A phenylalanine on a strand of the RES domain-containing protein from Photobacterium is the landmark of this site, which takes in the neighboring strand residues and part of a helix. The binder is a nanobody, with residues numbered sequentially along each chain. Every structure and every effect on binding here is computed, not measured.

Target: MITNLFRASPEIYLNNLDGKGGSYANGARWNPAGYPIVYLASSASTALLEMANYIPHPELVPDNYRLGRYEIPTNLIDTYDKSKLPKNWDEYPHPQSTQQIGKAWLDNGSNVALRLPSSAVPGGYDDIVIFNPCHPKAGELKFIEALPLAYSSRMFSGLSKD

Starting nanobody: QVQLQESGGGLVQAGGSLRLSCAASGRTSSIKVMGWFRQAPGKEREFVTAISLDSDLTNYADSVKGRFTISRDNAKNTAYLQMNSLKPEDTAVYYCAGLERLFSVRPSSWDYWGQGTQVTVSS

Computed backbone of the complex, before any changes:
């Protein structure tokens, strides 16, 4: 069984899965700085929402941004037990508690990927997937295609005052 | 109304090299990505490599990374595939392909196909 995963980024980085981008350099919700990691989304719409948290309007999106689609064997994705989430897991800025969860998972090396809730969706009803590029089976995550990014000003046309 | 013509296939010993060419003619300005696929007997057509013509961004299948290099000649609408350190597993019909949209590894996404050229790698 195959699972689709998604990421919005400049096209030049879509097939770069070494995990040494911005989240490696600065840390992010589920990793401290210095930990190779790739953040993916379980759906195209979640990938768009995750991007929108730091690029909040379509006119700010660089022209070279694309939606990447990836495939991975489903058995290489573990699911984090949501009953163990800290109460502050979805705070902004991200807490150290969620970084320690990701760090522990990366250090354990038990699987290629971990499904976690997206903070872009209230209640954690949509998921992100963190990917460990250092895992021996990391090559099983495959970049499949680049797609146009469906993040247009029409999504915001209702914000105009009448 | 784009035509693609491969050349350069043949028989080579394991460890050897071949260079394939793909010349595009017709309405070539519609092509955004050129690439190569291959099909071994009894197997499905699989992605080998591609180059985006606007940016020279390249993509390679894992099985050929470090051994194969895609390039192109801007003036001639021609893509090249340099194949080094060839293995018997590389034996296949190699197809040039053209794509009017963004990159994909899926054969069904590609718009134009050459007739194919046989590459045979003997042990």
């Amino acid at each position: 069984m195959i699972t689709n995963l998604f990421r919005a980024s400049p096209e030049i980085y879509l097939n770069n899965l070494d995990g040494k981008g911005g989240s490696y350099a600065n840390g992010a919700r589920w990793n401290p700085a210095g930990y190779p990691i790739v953040y993916l989304a379980s759906s195209a719409s979640t990938a768009l929402l995750e991007m929108a948290n730091y690029i909040p309007h379509p006119e700010l999106v660089p022209d070279n941004y694309r939606l990447g689609r990836y495939e991975i064997p489903t058995n290489l994705i573990d699911t984090y037990d949501k009953s163990k989430l800290p109460k502050n897991w979805d705070e902004y800025p991200h807490p150290q508690s969620t970084q320690q969860i990701g760090k522990a998972w990366l250090d354990n090396g038990s699987n290629v990927a971990l499904r976690l809730p997206s903070s872009a969706v209230p209640g954690g009803y949509d998921d992100i997937v963190i990917f460990n590029p250092c895992h021996p089976k990391a090559g099983e995550l495959k970049f499949i295609e680049a797609l146009p990014l469906a993040y247009s000003s029409r999504m915001f046309s209702g914000l105009s005052k009448d | 109304q784009v035509q693609l013509q491969e050349s350069g296939g043949g028989l080579v010993q394991a460890g050897g090299s071949l260079r394939l060419s793909c010349a595009a003619s017709g309405r070539t300005s519609s092509i955004k990505v050129m690439g190569w696929f291959r099909q071994a007997p009894g197997k499905e057509r699989e992605f080998v490599t591609a180059i985006s013509l606007d940016s020279d961004l390249t993509n390679y299948a894992d099985s050929v990374k470090g051994r194969f290099t895609i390039s192109r000649d801007n003036a001639k609408n021609t893509a090249y595939l340099q194949m080094n350190s060839l293995k018997p597993e590389d034996t296949a019909v190699y197809y040039c392909a053209g794509l009017e949209r963004l990159f994909s590894v899926r054969p069904s996404s590609w718009d134009y196909w050459g007739q194919g050229t046989q590459v045979t790698v003997s042990s």

At the start, the binder's CDR3 runs along that strand. Phe103 rests on target Phe143 and pairs backbones with Ala146, while Val105 pairs with target Ile144. From CDR2, Leu57 covers target Glu11 and Ile12 on the helix, and framework Asp62 forms a salt bridge with target Lys142.

Step 1 is Asn59Arg + Ser109Asn, which the calculation strongly disfavors. Asn59 in CDR2 hydrogen-bonds to target Asn15, whereas Ser109 in CDR3 has no regular partner. A long arginine may not fit where the short amide does, but the variant has no reliable pose to inspect. The starting sequence remains the working design.

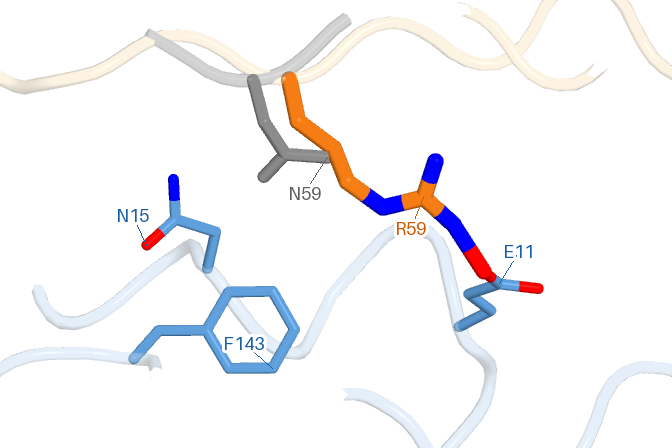
Asn59Arg, with the old side chain gray, the new one orange, and target Glu11, Asn15 and Phe143 blue. In every panel, a dashed line is a polar contact in that particular model; the discussion ignores those that don't recur across predictions.

With Leu102Thr + Ser109Gln in step 2, the modelled interface deteriorates. Leu102 in CDR3 lies against target Arg66, Ala146, Leu147 and Pro148. Threonine hydrogen-bonds to the Ala146 backbone but packs only against Arg66, and Gln109 finds no partner. The lost nonpolar contact probably outweighs a new salt bridge from binder Arg106 to target Glu71.

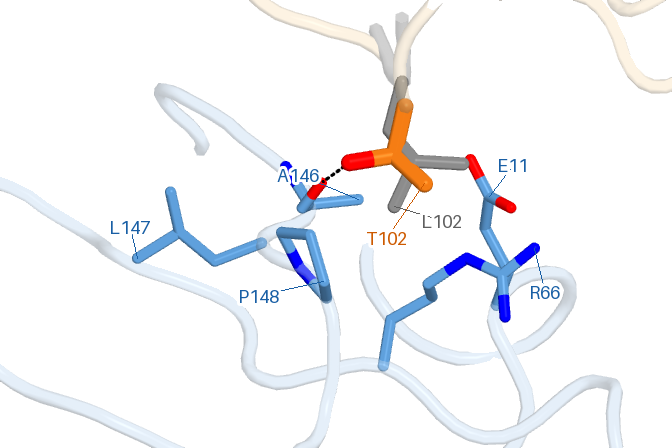
Leu102Thr beside target Arg66, Ala146, Leu147 and Pro148.

Step 3, Leu102Tyr alone, is predicted to bind better and becomes the working design. Tyrosine meets the same target residues as leucine, so the likely gain is in fit: a broad ring can cover more of a proline and lie flat along an arginine.

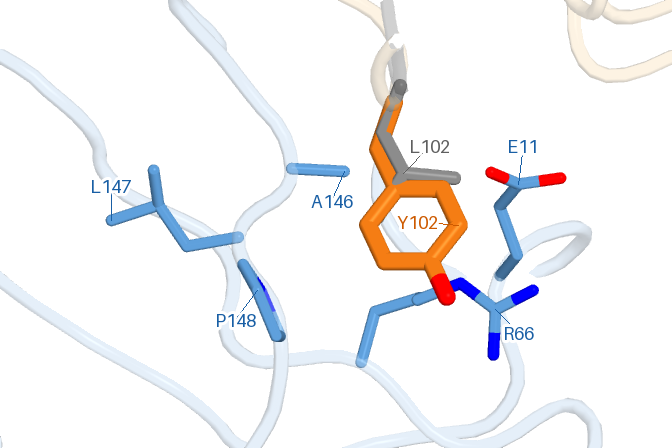
Leu102Tyr beside target Arg66, Ala146, Leu147 and Pro148.

Tyr102Asp + Ser104Leu, step 4, is predicted to bind much worse, and no dependable pose emerges. Aspartate would put a small charged group on the largely nonpolar patch under the ring. Leucine adds bulk where binder Ser104 only grazes target Ile144 and Glu145, so either replacement could be responsible.

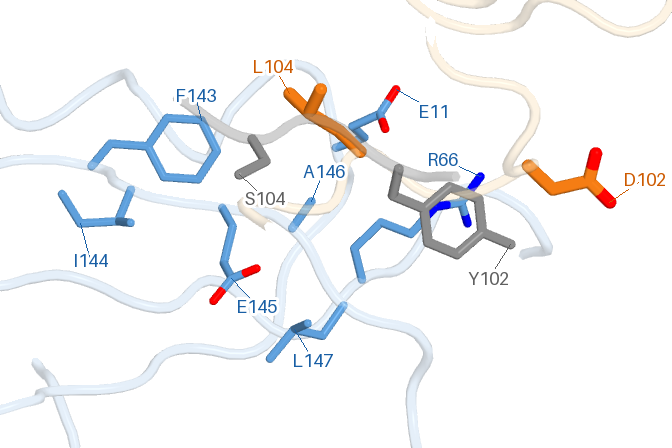
Tyr102Asp + Ser104Leu laid onto the earlier pose, with target Arg66 and Phe143 through Leu147.

In step 5, Asp54Arg is disfavored by the calculation. Asp54 in CDR2 has no lasting target contact, but the arginine comes close to target Arg66, and binder Tyr102 loses touch with Leu147. Repulsion between the positive charges is a plausible cause.

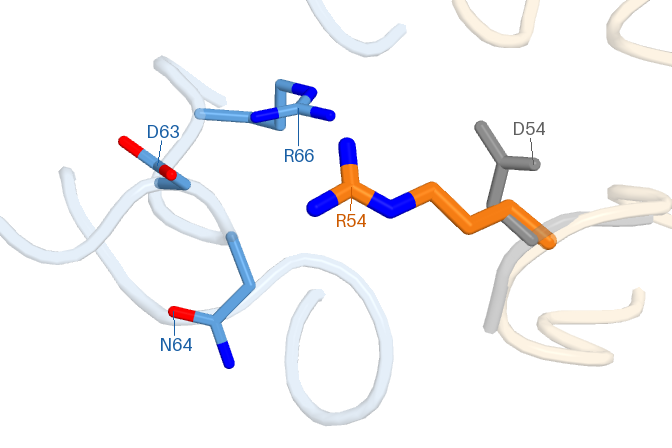
Asp54Arg near target Asp63, Asn64 and Arg66.

Step 6 brings Pro107Glu + Ser108Glu, and the modelled interface improves, so both are carried forward. Neither CDR3 position holds a target contact before or after. Binder Ser55 even stops packing against target Glu11, and Tyr102 against target Leu147, so the contacts do not explain the gain.

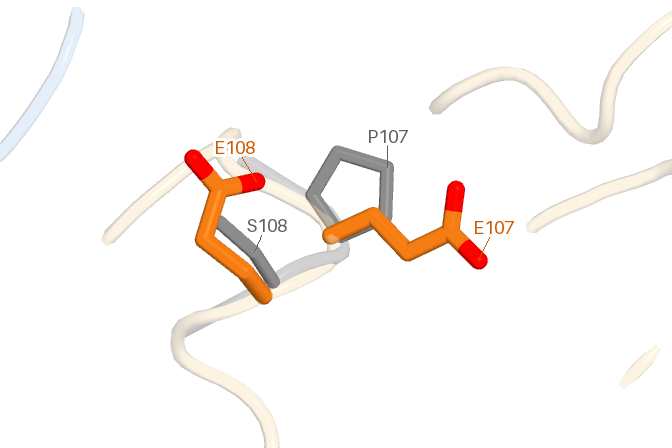
Pro107Glu + Ser108Glu, with no target residue close enough to draw.

Asp56Trp + Tyr102Lys in step 7 is heavily disfavored by the calculation, which cannot place the variant with confidence. Asp56 in CDR2 only brushes target Ile12, while Tyr102 covers target Arg66, Ala146 and Pro148. Lysine would remove the ring and bring a positive charge toward Arg66, though the bulky tryptophan may contribute too.

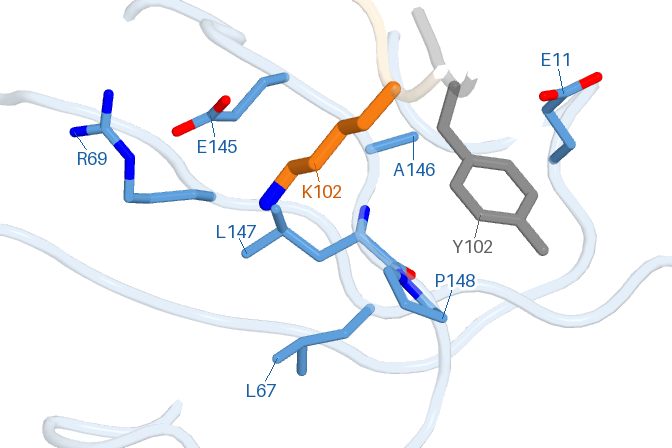
Tyr102Lys laid onto the earlier pose, with target Arg69 and Glu145 through Pro148.

For step 8, Tyr102Gly + Arg106Tyr, the modelled interface deteriorates sharply. Arg106 in CDR3 lies on target Ile144 and forms a salt bridge with Glu145, close to the like charge of Arg69. Tyr106 keeps Ile144, packs against Arg69 and hydrogen-bonds to Arg69 and Glu71, and some packing appears elsewhere. Gly102, however, hardly reaches target Ala146 and Pro148. Losing that ring, and perhaps the salt bridge, seems to cost more than the new contacts return.

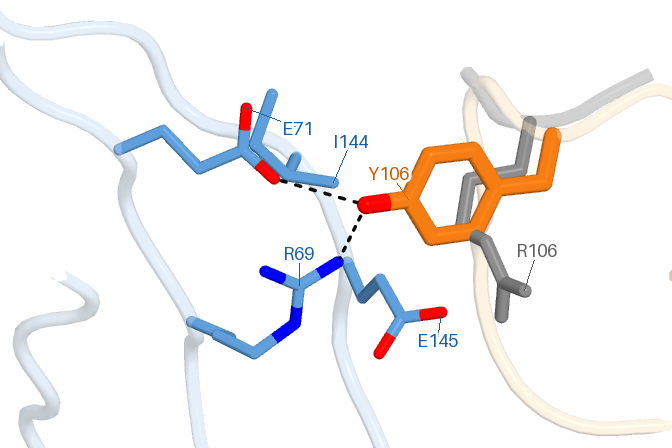
Arg106Tyr among target Arg69, Glu71, Ile144 and Glu145.

Step 9, Ser55Thr + Phe103Val, is predicted to bind far worse and yields no trustworthy pose. Ser55 in CDR2 hydrogen-bonds to target Glu11 and touches Ile12, and Phe103 sits against target Phe143. Valine could in principle keep the backbone pairing but cannot supply the aromatic contact. Its share of the loss cannot be separated from the threonine's here.

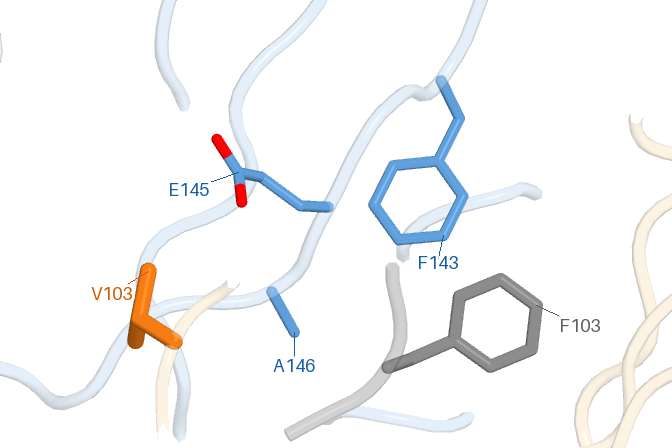
Phe103Val laid onto the earlier pose, with target Phe143, Glu145 and Ala146.

Leu53Thr + Ser55Thr follows in step 10 and is disfavored by the calculation. Position 53 in CDR2 stays out of contact, while Thr55 gives up serine's hold on target Glu11 and Ile12. Binder Ser52 also loses its hydrogen bond to Glu11, and Leu57 slips off target Asn15 and Phe143, which suggests that the loop has shifted.

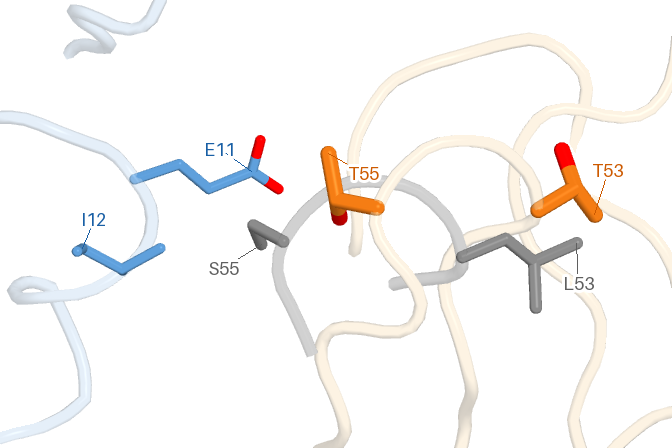
Leu53Thr + Ser55Thr with target Glu11 and Ile12.

With Leu57Gln + Ser109Ile in step 11, predicted binding is much worse, and the pose is too uncertain to read. In the working design, Leu57 spans target Glu11, Ile12, Asn15 and Phe143, linking helix and strand, whereas Ser109 just skims target Glu145. A polar amide in place of that leucine is the likelier culprit, although it is not tested alone.

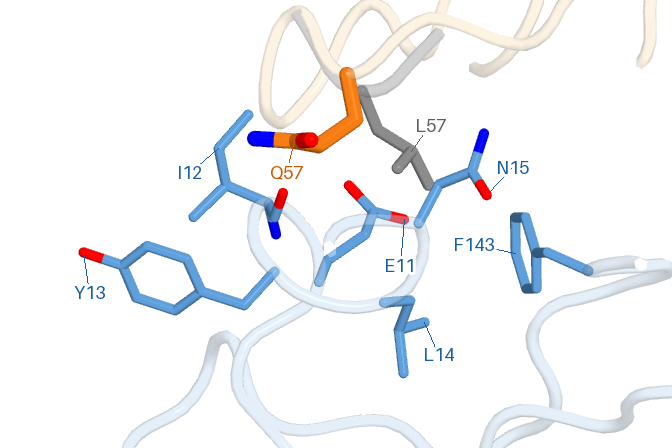
Leu57Gln laid onto the earlier pose, with target Glu11 through Asn15 and Phe143.

Step 12 is Leu53Trp + Ser104Gly, and the modelled interface deteriorates greatly. The nanobody adopts a different pose, with position 104 leaving target Ile144 and Glu145 for faint contact with Ala8, Ala47, Glu50 and Met51. Trp53, like the leucine, has no consistent partner. Glycine's flexibility may loosen the CDR3 stretch that pairs with the target strand.

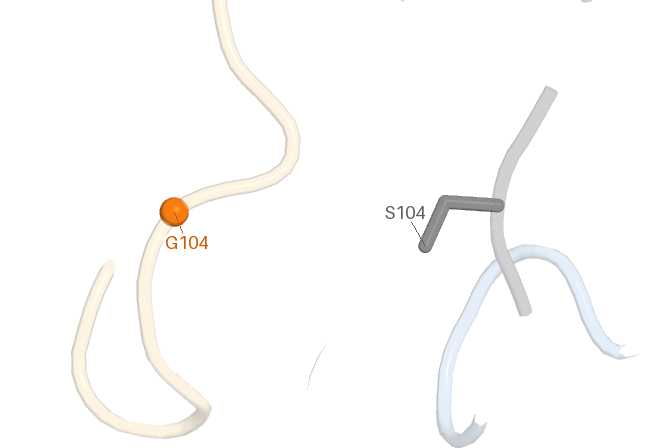
Ser104Gly, with the old binder laid onto the new pose and no target residue close enough to draw.

Ser55Asp + Val105Ile, step 13, is predicted to bind worse. Ile105 keeps valine's backbone bond and packing with target Ile144, and Tyr102 regains target Leu147. Asp55, though, lets go of target Glu11 and Ile12, and binder Ser52 and Leu57 lose the same contacts as in step 10. Since neutral threonine shows this pattern too, serine's particular fit is a better guess than charge repulsion alone.

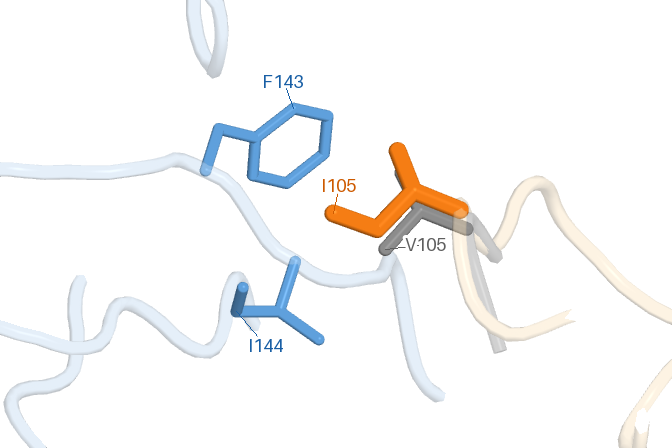
Val105Ile beside target Phe143 and Ile144.

In step 14, Leu99Thr + Trp110Tyr is favored by the calculation and joins the working design. Neither CDR3 position has a regular target contact in either form, but binder Tyr102 recovers its packing with target Leu147. The pair may act indirectly, by adjusting how the loop sits.

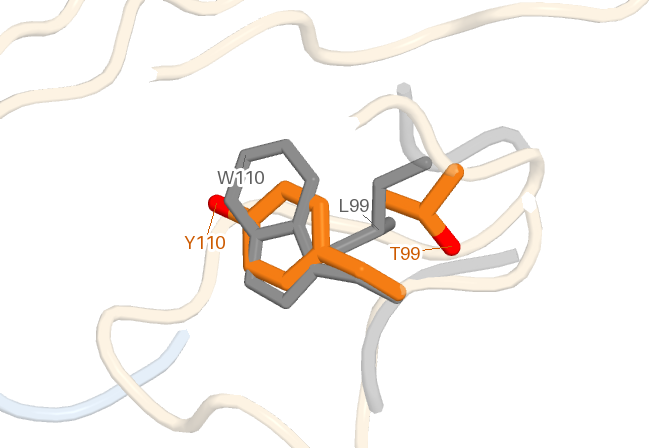
Leu99Thr + Trp110Tyr, with no target residue close enough to draw.

Step 15, Asp56Ile + Val105Ala, makes the modelled interface far worse. Ile56 now packs against target Ile12, Ala105 still pairs with and touches target Ile144, and binder Asn59 and Ser104 gain strand contacts. However, Ser52 and Ser55 lose their hydrogen bonds to target Glu11, and Ser55 leaves Ile12. That loss, or alanine's thinner cover of Ile144, could account for the result.

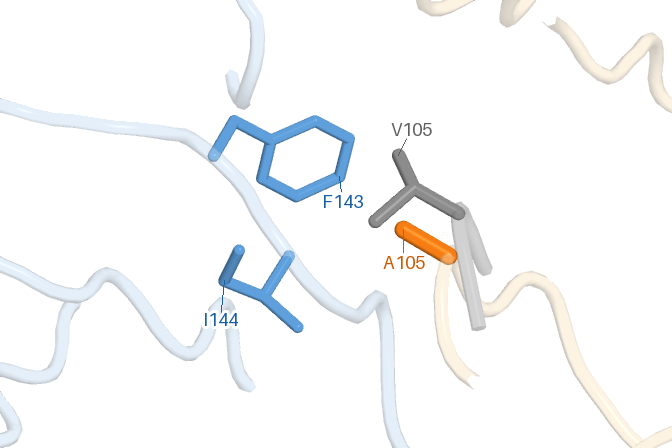
Val105Ala beside target Phe143 and Ile144.

Ser52Asp + Ser109Asn in step 16 is disfavored by the calculation. A CDR2 hydroxyl that bonds to target Glu11 becomes a carboxylate that probably repels it, and binder Ser55 comes off target Ile12. New hydrogen bonds from Asn109 and Ser104 to target Glu145 apparently do not compensate.

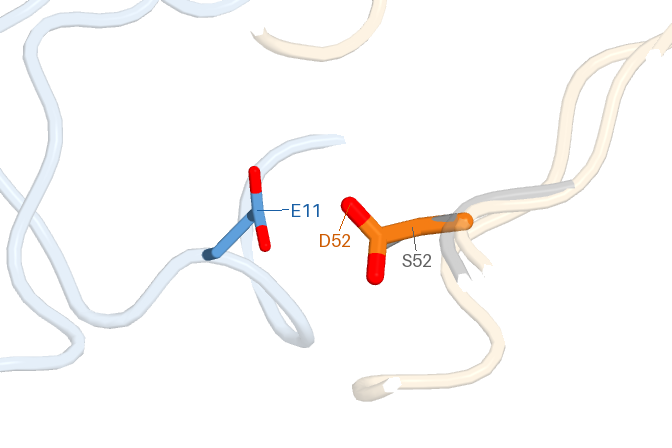
Ser52Asp beside target Glu11.

Step 17 tests Leu53Trp alone, and predicted binding is essentially unchanged, so the working design keeps leucine. Neither side chain engages the target, although binder Ser55 loses its packing with target Ile12. This points toward Ser104Gly as the trouble in step 12, with the caveat that the background has since changed.

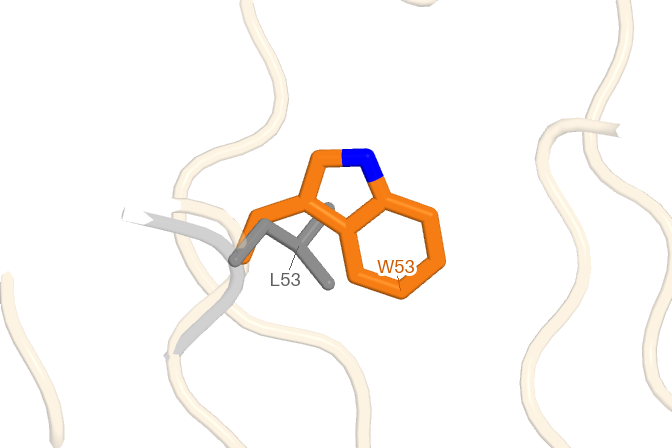
Leu53Trp, with no target residue close enough to draw.

With Asp56Tyr + Asn59Ile in step 18, the modelled interface deteriorates. Tyr56 only brushes target Ile12, as aspartate does. Ile59 packs against target Asn15 and Phe143 but cannot make asparagine's hydrogen bonds to Asn15 and the Phe143 backbone, and binder Leu57 loses both those residues. Ser55 also leaves target Ile12, while Ser104 gains packing with target Glu145. Trading the polar bonds for bulk probably unsettles CDR2.

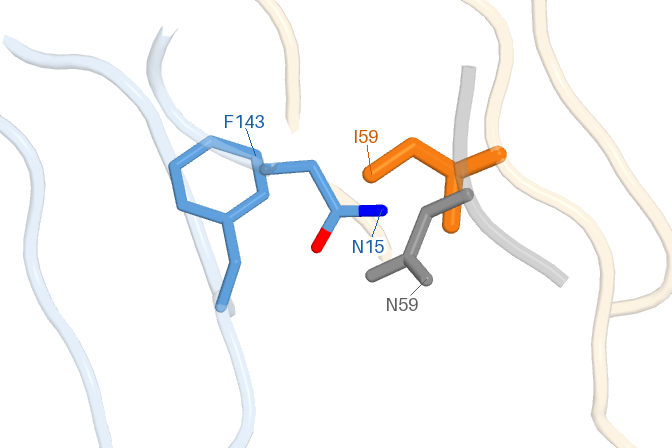
Asn59Ile beside target Asn15 and Phe143.

The best design overall is the one from step 14, carrying Leu99Thr + Leu102Tyr + Pro107Glu + Ser108Glu + Trp110Tyr. It is predicted to bind far better than the start, and its interface is modelled with confidence.

Final nanobody: QVQLQESGGGLVQAGGSLRLSCAASGRTSSIKVMGWFRQAPGKEREFVTAISLDSDLTNYADSVKGRFTISRDNAKNTAYLQMNSLKPEDTAVYYCAGTERYFSVREESYDYWGQGTQVTVSS

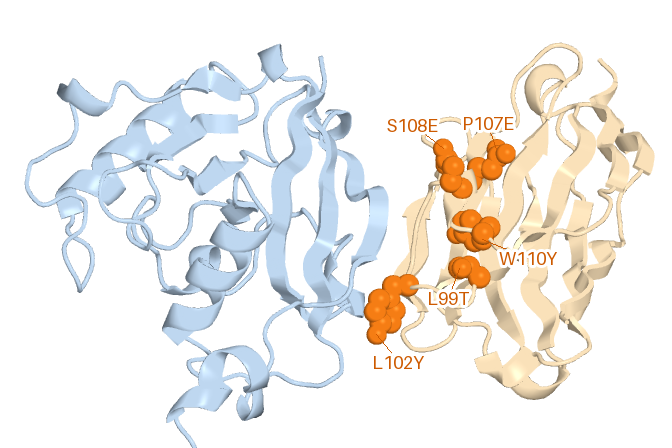
The final complex, with the target pale blue, the binder pale orange and the side chains that differ from the start as orange spheres.

Against this target, the predictions favor a CDR3 that pairs backbones with target Ile144 and Ala146 through Val105 and Phe103, with the phenylalanine ring on target Phe143. Tyrosine is the best residue tried at binder position 102, over target Arg66 and Ala146 through Pro148, and it is the only gain traced to a single replacement. In CDR2, they favor small hydroxyls at 52 and 55 for target Glu11, a nonpolar Leu57 between helix and strand, and an amide at 59 for target Asn15 and the Phe143 backbone, though this evidence comes from paired replacements. Binder Asp62 and Arg106 complete the interface at target Lys142 and Ile144, respectively. Away from the contacts, Glu107 with Glu108 and Thr99 with Tyr110 are favored as pairs.

The calculation disfavors variants with small or charged residues at binder position 102, glycine or leucine at 104, a positive charge near target Arg66, or a negative one near target Glu11. Added contacts elsewhere do not rescue variants that give up the Tyr102 ring or the serine hydrogen bonds to target Glu11.